Client: The site on this cnidarian WSC domain-containing protein is all loops, mixing aromatic rings, charges and exposed backbone. How does a helical minibinder cover the rings while giving the polar groups partners?

The target sequence is: MRIEDLSVGVEYNSLGCFKDGTPQALPLLLKSFRGNIDWTDMTKIVRACAEIAKERGLPVFGIQYYGECWSGLDAENTYNKYGPSGNCWNGVGKEKTNYVYKI

The 67-residue starting binder is: SLVERLRRMIAETIREMRRAAAETRAAGERAGMPPDELERLIARRKLPFEERIPSLIDRLQRAEAAQ

Structure prediction before any mutation:
Amino acid sequence: MRIEDLSVGVEYNSLGCFKDGTPQALPLLLKSFRGNIDWTDMTKIVRACAEIAKERGLPVFGIQYYGECWSGLDAENTYNKYGPSGNCWNGVGKEKTNYVYKI
Amino acid sequence: SLVERLRRMIAETIREMRRAAAETRAAGERAGMPPDELERLIARRKLPFEERIPSLIDRLQRAEAAQ
Repeated sequence: MRIEDLSVGVEYNSLGCFKDGTPQALPLLLKSFRGNIDWTDMTKIVRACAEIAKERGLPVFGIQYYGECWSGLDAENTYNKYGPSGNCWNGVGKEKTNYVYKI
Repeated sequence: SLVERLRRMIAETIREMRRAAAETRAAGERAGMPPDELERLIARRKLPFEERIPSLIDRLQRAEAAQ
């Protein structure tokens, strides 16, 4: 028996946890969810960011510092430019780190 | 254990945050605040709690790695 992994609304897949730097790998801030984070279910932030990214025609997005939704026009080619990281938590990036997804 | 204590501290911080948010909502509704304004006020009230959680997460992850 297999359970299909479905997200409600926009579908996306994990690309993983990546360092950020200067200039930022994903330089376009789509939204900050500060003050609106459900710390018991971080998938809500990921889904919300995915919806915004899809509306904007941006196939790659990342979450930094728990609730910052970032992307970029060239994100498909830039998301990994500073290399992989372990500085993520429950599918979001911590400080100076993106957890990256592709729609 | 330290892991259990840190999980409990995170859960307690979330509960305190939700209580503060609920109190703010009730007061704003009694005062007839516009919904958009009330939601912004509630979000602002949560920020001090959200600022405490990252350090607890860091401590929890370190404790879990040390076993």

Consultant: Mostly with its second helix, helped by its first. All structures and binding changes here are computed, not measured.

Client: The first step swaps L47S and E51D into the binder. Leu47 rests against the target's Arg34, and Glu51 forms a salt bridge with it.

Consultant: Predicted affinity decreases. Ser47 hydrogen-bonds to Arg34 and Asp51 keeps the bridge, but binder Glu50 loses hold of target Ile37. A small polar group may be a poor substitute for leucine's nonpolar cover.

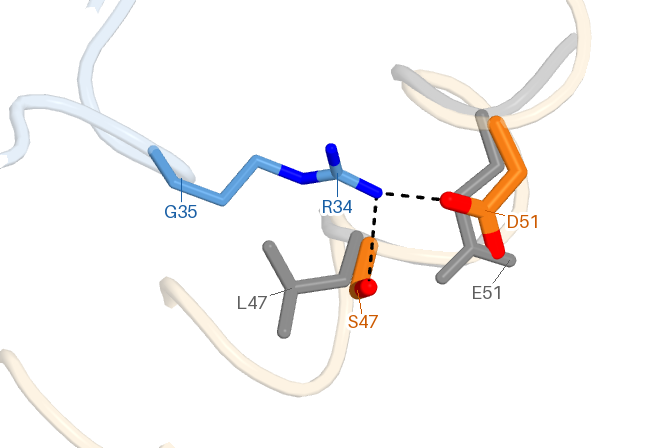
L47S and E51D by Arg34 and Gly35, with old side chains gray, new ones orange and target residues blue. These views use one predicted model apiece and draw its polar contacts as dashes; some don't hold up in repeat predictions, and the text doesn't count them.

Client: From the start again, what about E51Y and I57F? Glu51 pairs with Arg34, and Ile57 lies against the target's Trp39, Tyr66 and Trp89.

Consultant: The modelled interaction gets much weaker, and no reliable placement emerges. Losing the charge pair or crowding the aromatics could each be responsible.

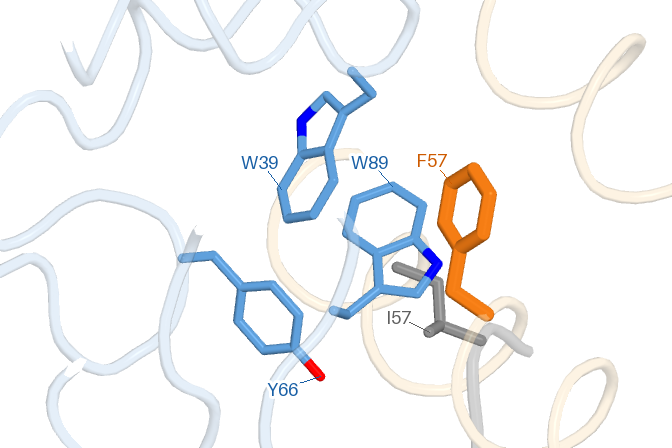
I57F overlaid on the earlier pose, near Trp39, Tyr66 and Trp89.

Client: And R18F with I57V? Arg18, on the first helix, bridges to target Asp38, while Ile57 meets those three rings.

Consultant: This is a far poorer predicted binder. The pose shifts, Phe18 finds no lasting partner, and Val57 reaches only Trp89. Both the lost charge and the shorter reach plausibly matter.

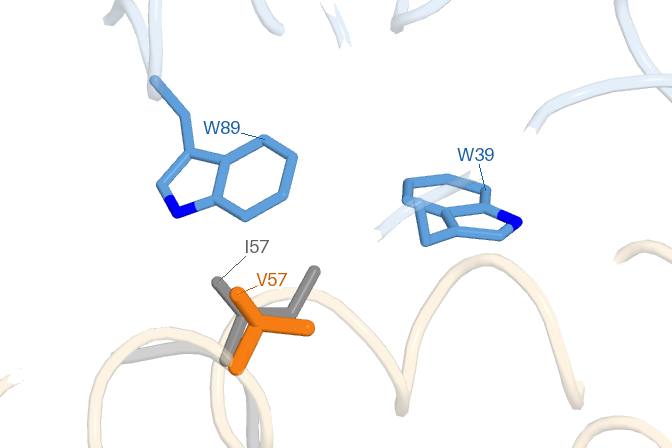
I57V by Trp39 and Trp89, with the old binder overlaid on the new pose.

Client: Next come E50F and I53F. Glu50 hydrogen-bonds to the target backbone at Gly35 and Ile37, and both it and Ile53 touch Trp39.

Consultant: The predicted effect is strongly negative, with no trustworthy pose. Phenylalanine cannot replace those hydrogen bonds, and two added rings may not fit.

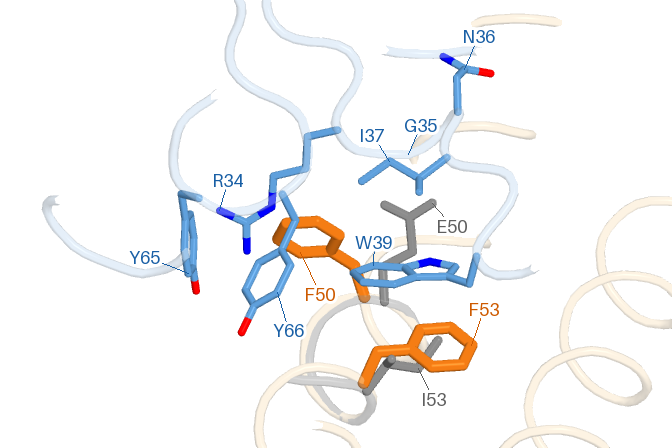
E50F and I53F near Gly35, Ile37 and Trp39.

Client: What about P54I and Q61E? Pro54 sits against Trp39 and Tyr66. Gln61 touches Trp89 and hydrogen-bonds to the target's Lys94 and Cys88 backbone.

Consultant: Predicted affinity increases, making this the baseline. Ile54 adds target Tyr65 to its contacts, Glu51 also engages that tyrosine, and Glu61 forms a salt bridge with Lys94. The charge pair, wider ring coverage or removing a proline from the helix could each contribute.

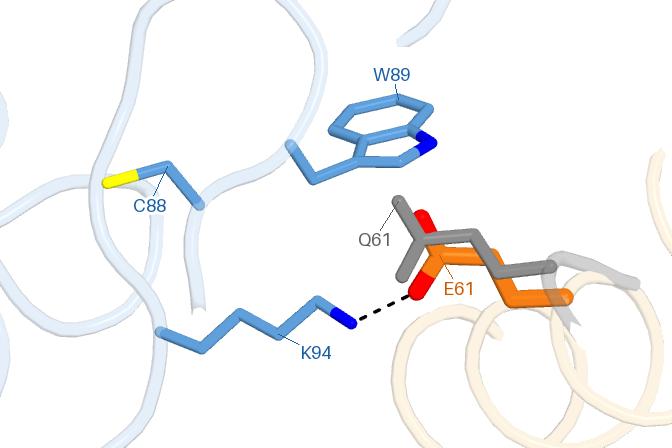
Q61E beside Cys88, Trp89 and Lys94.

Client: On that baseline, suppose we make I14N and M17V in the first helix. Ile14 leans on Trp39, and Met17 just grazes Ile37 and Trp39.

Consultant: The pair is predicted to diminish binding sharply. Asn14 still touches Trp39 and hydrogen-bonds to its backbone and to Asp38, but Val17 makes no stable contact and several second-helix contacts disappear. Perhaps the original nonpolar residues help seat both helices.

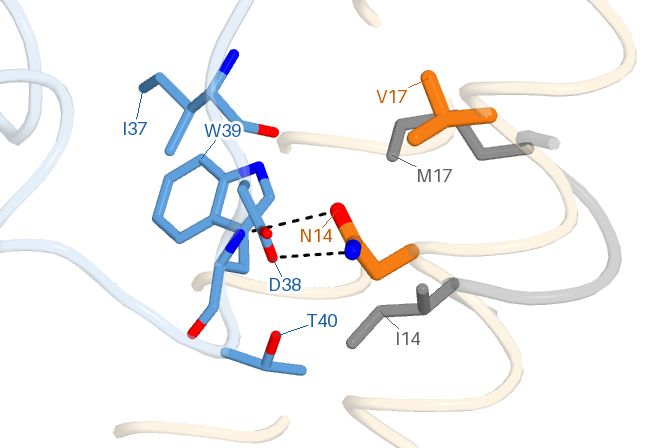
I14N and M17V near Ile37, Asp38, Trp39 and Thr40.

Client: How about E51D with I54A? Glu51 engages Arg34 and Tyr65, while Ile54 spans Trp39, Tyr65 and Tyr66.

Consultant: Predicted affinity is essentially unchanged, so the baseline stays. Asp51 keeps the salt bridge and the hydrogen bond to Tyr65, while Ala54 touches only Tyr66. Broad ring coverage at 54 seems dispensable here, though a new hydrogen bond from binder Lys46 to Gly35 may compensate.

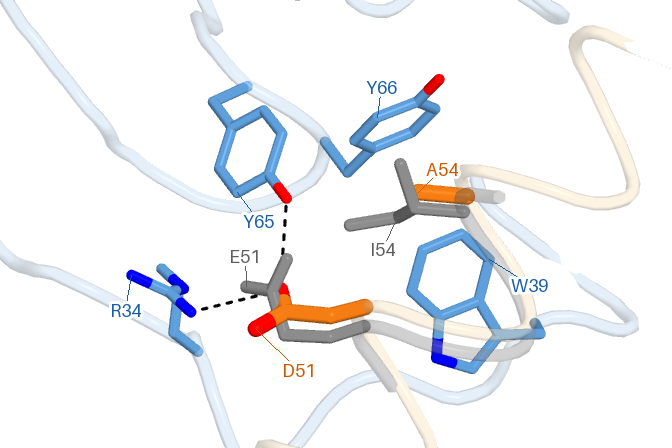
I54A and E51D among Arg34, Trp39, Tyr65 and Tyr66.

Client: Now pair E51D with I57T. Glu51 has those same partners, and Ile57 now lies against Trp39 and Trp89.

Consultant: The modelled interaction gets far weaker. Thr57 retains only Trp89, and Asp51 keeps Arg34 but loses Tyr65. Since E51D was tolerated in the previous step, I suspect the smaller, more polar threonine, which like valine fails to span both tryptophans.

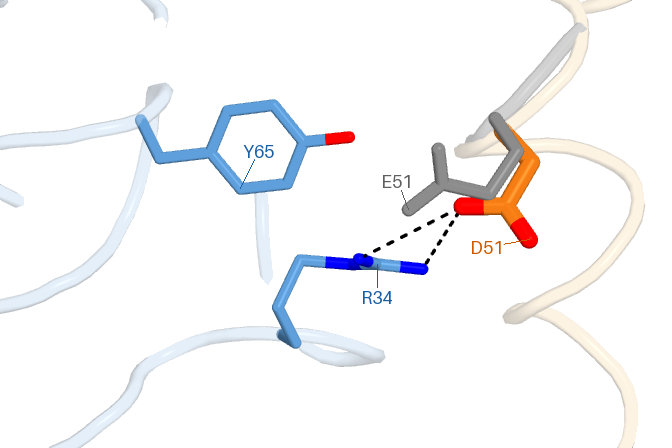
E51D beside Arg34 and Tyr65.

Client: And M17G with E50W? Met17 brushes Ile37 and Trp39. Glu50 hydrogen-bonds to Trp39 and the backbone of Gly35 and Ile37.

Consultant: Predicted affinity decreases steeply, and the binder has no dependable position. Tryptophan cannot accept hydrogen bonds as a carboxylate does, and glycine may loosen the first helix.

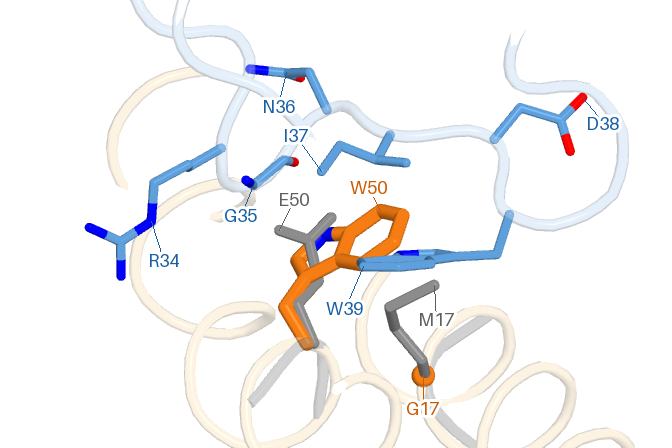
E50W and M17G overlaid on the earlier pose, along the loop from Arg34 to Trp39.

Client: What happens with A43G and I53V? Ala43 rests on Gly35, and Ile53 on Trp39.

Consultant: That is a poorer predicted binder. Gly43 hardly reaches Gly35, although Val53 still meets Trp39. Each swap removes a carbon, probably thinning the packing, and glycine also tends to destabilize helices.

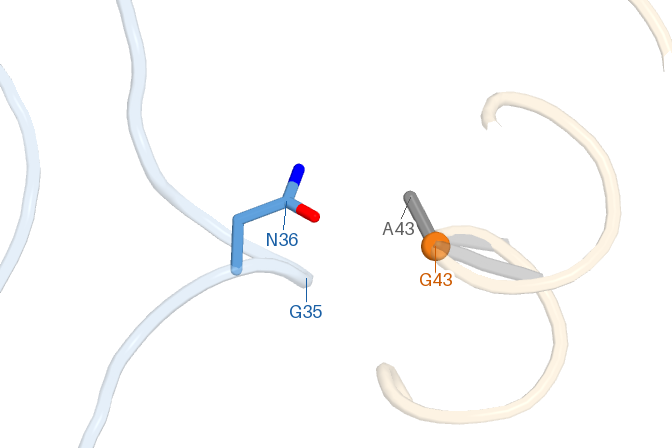
A43G next to Gly35 and Asn36.

Client: Consider I54L and E61Q. Ile54 covers Trp39 and both tyrosines, and Glu61 pairs with Lys94.

Consultant: The predicted effect is negative, and large. Leu54 touches the same three rings, though Glu51 stops packing against Tyr65. Gln61 regains its original contacts but gives up the salt bridge. That suggests the charge matters, but leucine's different branching could also cost something.

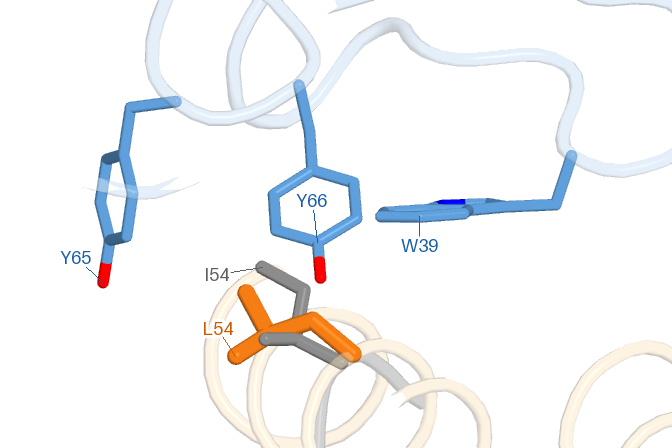
I54L against Trp39, Tyr65 and Tyr66.

Client: Then A43D and E51R? Ala43 touches Gly35, and Glu51 holds Arg34 and Tyr65.

Consultant: These are predicted to diminish binding greatly. Asp43 adds a hydrogen bond to target Asn36, but Arg51 scarcely meets Arg34, and Glu50 loses its hydrogen bonds to Ile37 and Trp39. Turning a salt bridge into two facing positive charges is the likelier problem.

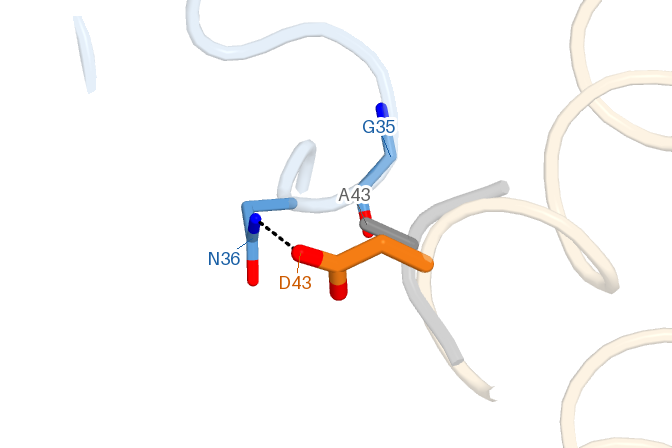
A43D beside Gly35 and Asn36.

Client: What of A43W and L47M? Ala43 sits on Gly35, and Leu47 on Arg34.

Consultant: The modelled interaction gets much weaker. Both contacts survive, and Trp43 even hydrogen-bonds to the Arg34 backbone, but Glu51 loses Tyr65. The bulky ring may nudge the helix, though methionine's share is unknown.

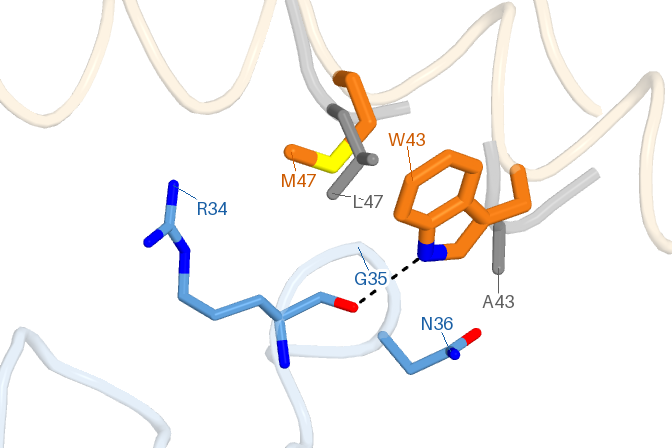
A43W and L47M near Arg34, Gly35 and Asn36.

Client: Take I54T with D58E. Ile54 contacts its three rings, while Asp58 has no consistent partner in this baseline.

Consultant: Predicted affinity decreases. Thr54 loses Tyr65. Glu58 reaches Tyr66 and bridges to Lys94, but also lies near the target's Glu95. Since alanine was tolerated at 54, size alone is an unlikely explanation; the repelling acids or a hydroxyl among rings seem more plausible.

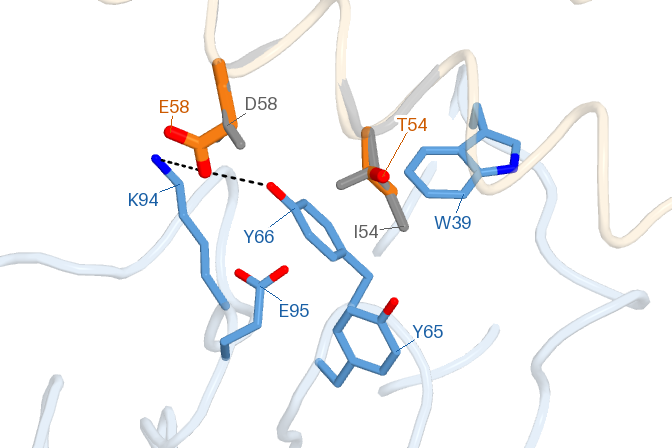
I54T and D58E with Trp39, Tyr65, Tyr66, Lys94 and Glu95.

Client: How do A43V and K46R fare? Ala43 and Lys46 both lie against Gly35.

Consultant: They are predicted to boost binding, and become the baseline. Both still contact Gly35, Leu47 joins them, and Arg46 hydrogen-bonds to the backbone of Gly35 and Ile37. Arginine's several donors probably suit exposed carbonyls, and valine may fit more snugly, but their contributions cannot be separated.

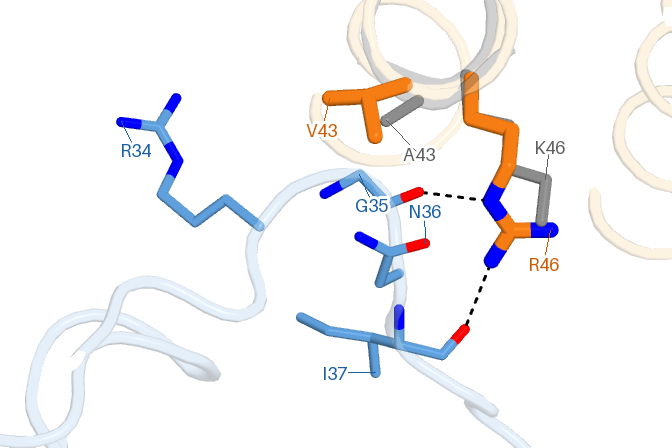
K46R and A43V along Arg34, Gly35, Asn36 and Ile37.

Client: From there, what about M17Q and E51D? Met17 skims Ile37 and Trp39, and Glu51 engages Arg34 and Tyr65.

Consultant: The result is a much poorer predicted binder. Asp51 keeps its bridge but loses Tyr65, and Leu47 and Glu50 pack less on Gly35. Gln17 touches as lightly as methionine did, so its contacts explain little. Methionine may instead support the binder's own fold.

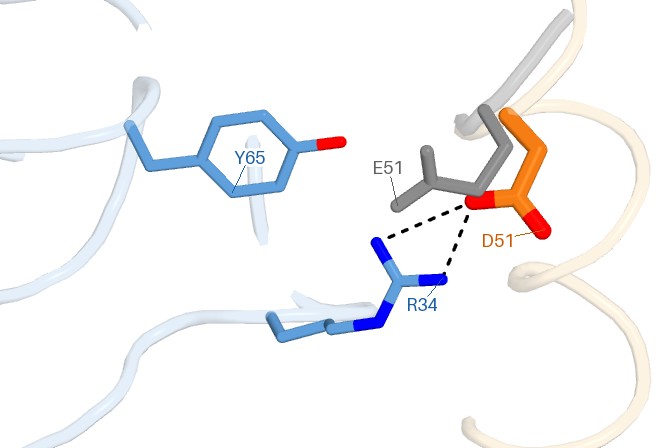
E51D with Arg34 and Tyr65.

Client: And E50D with I54F? Glu50 now hydrogen-bonds to Trp39 and the backbone of Gly35, Asn36 and Ile37. Ile54 covers its three rings.

Consultant: The modelled interaction gets far weaker. Asp50 keeps its bonds to Gly35 and Trp39 but misses Asn36 and Ile37, and Phe54 loses Trp39. Aspartate appears too short, and the added ring may fit badly too.

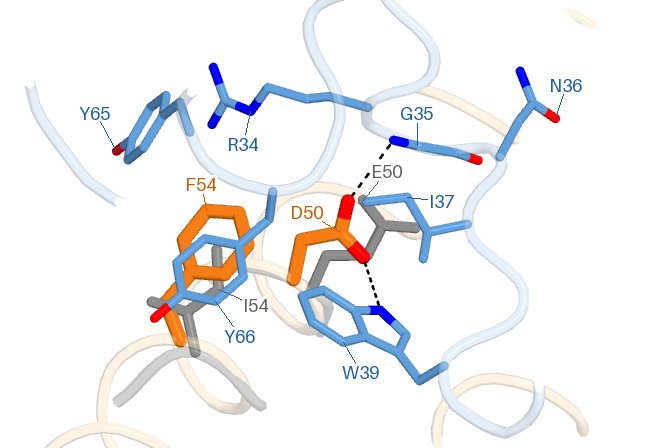
E50D and I54F near the loop from Arg34 to Trp39, and Tyr65 and Tyr66.

Client: Which design comes out best overall?

Consultant: The one carrying P54I, Q61E, A43V and K46R. Its predicted binding is far stronger than the start's, and its interface is confidently modelled.

Its sequence is: SLVERLRRMIAETIREMRRAAAETRAAGERAGMPPDELERLIVRRRLPFEERIISLIDRLERAEAAQ

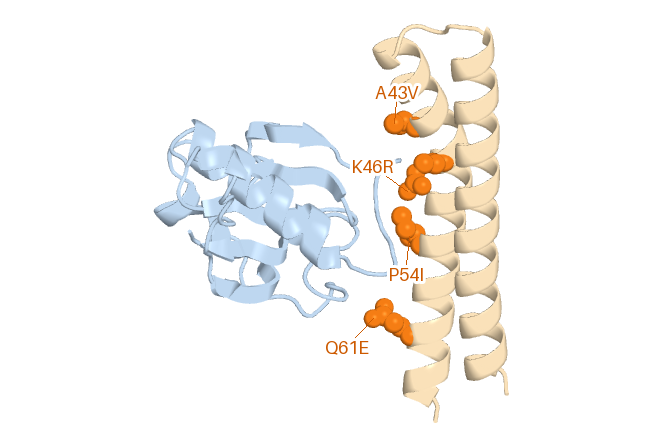
The final complex, target pale blue and binder pale orange, with side chains that differ from the start as orange spheres.

Client: So what does this target want from a binder?

Consultant: The predictions favor long polar side chains facing its loop backbone: Glu50 to accept hydrogen bonds and Arg46 to donate them, with modestly sized nonpolar Val43 and Leu47 over Gly35. They favor opposite charges too, with binder Arg18, Glu51 and Glu61 facing target Asp38, Arg34 and Lys94. Around Trp39 they favor aliphatic residues at 14, 53, 54 and 57, with Ile57 also reaching Trp89, and Met17 kept nearby. Position 54 can tolerate alanine.

Because the swaps come in pairs, individual blame is uncertain. Still, the predictions argue against adding aromatic bulk, shortening 50 or 57, putting glycine in the helices, or placing like charges near Arg34 or Glu95.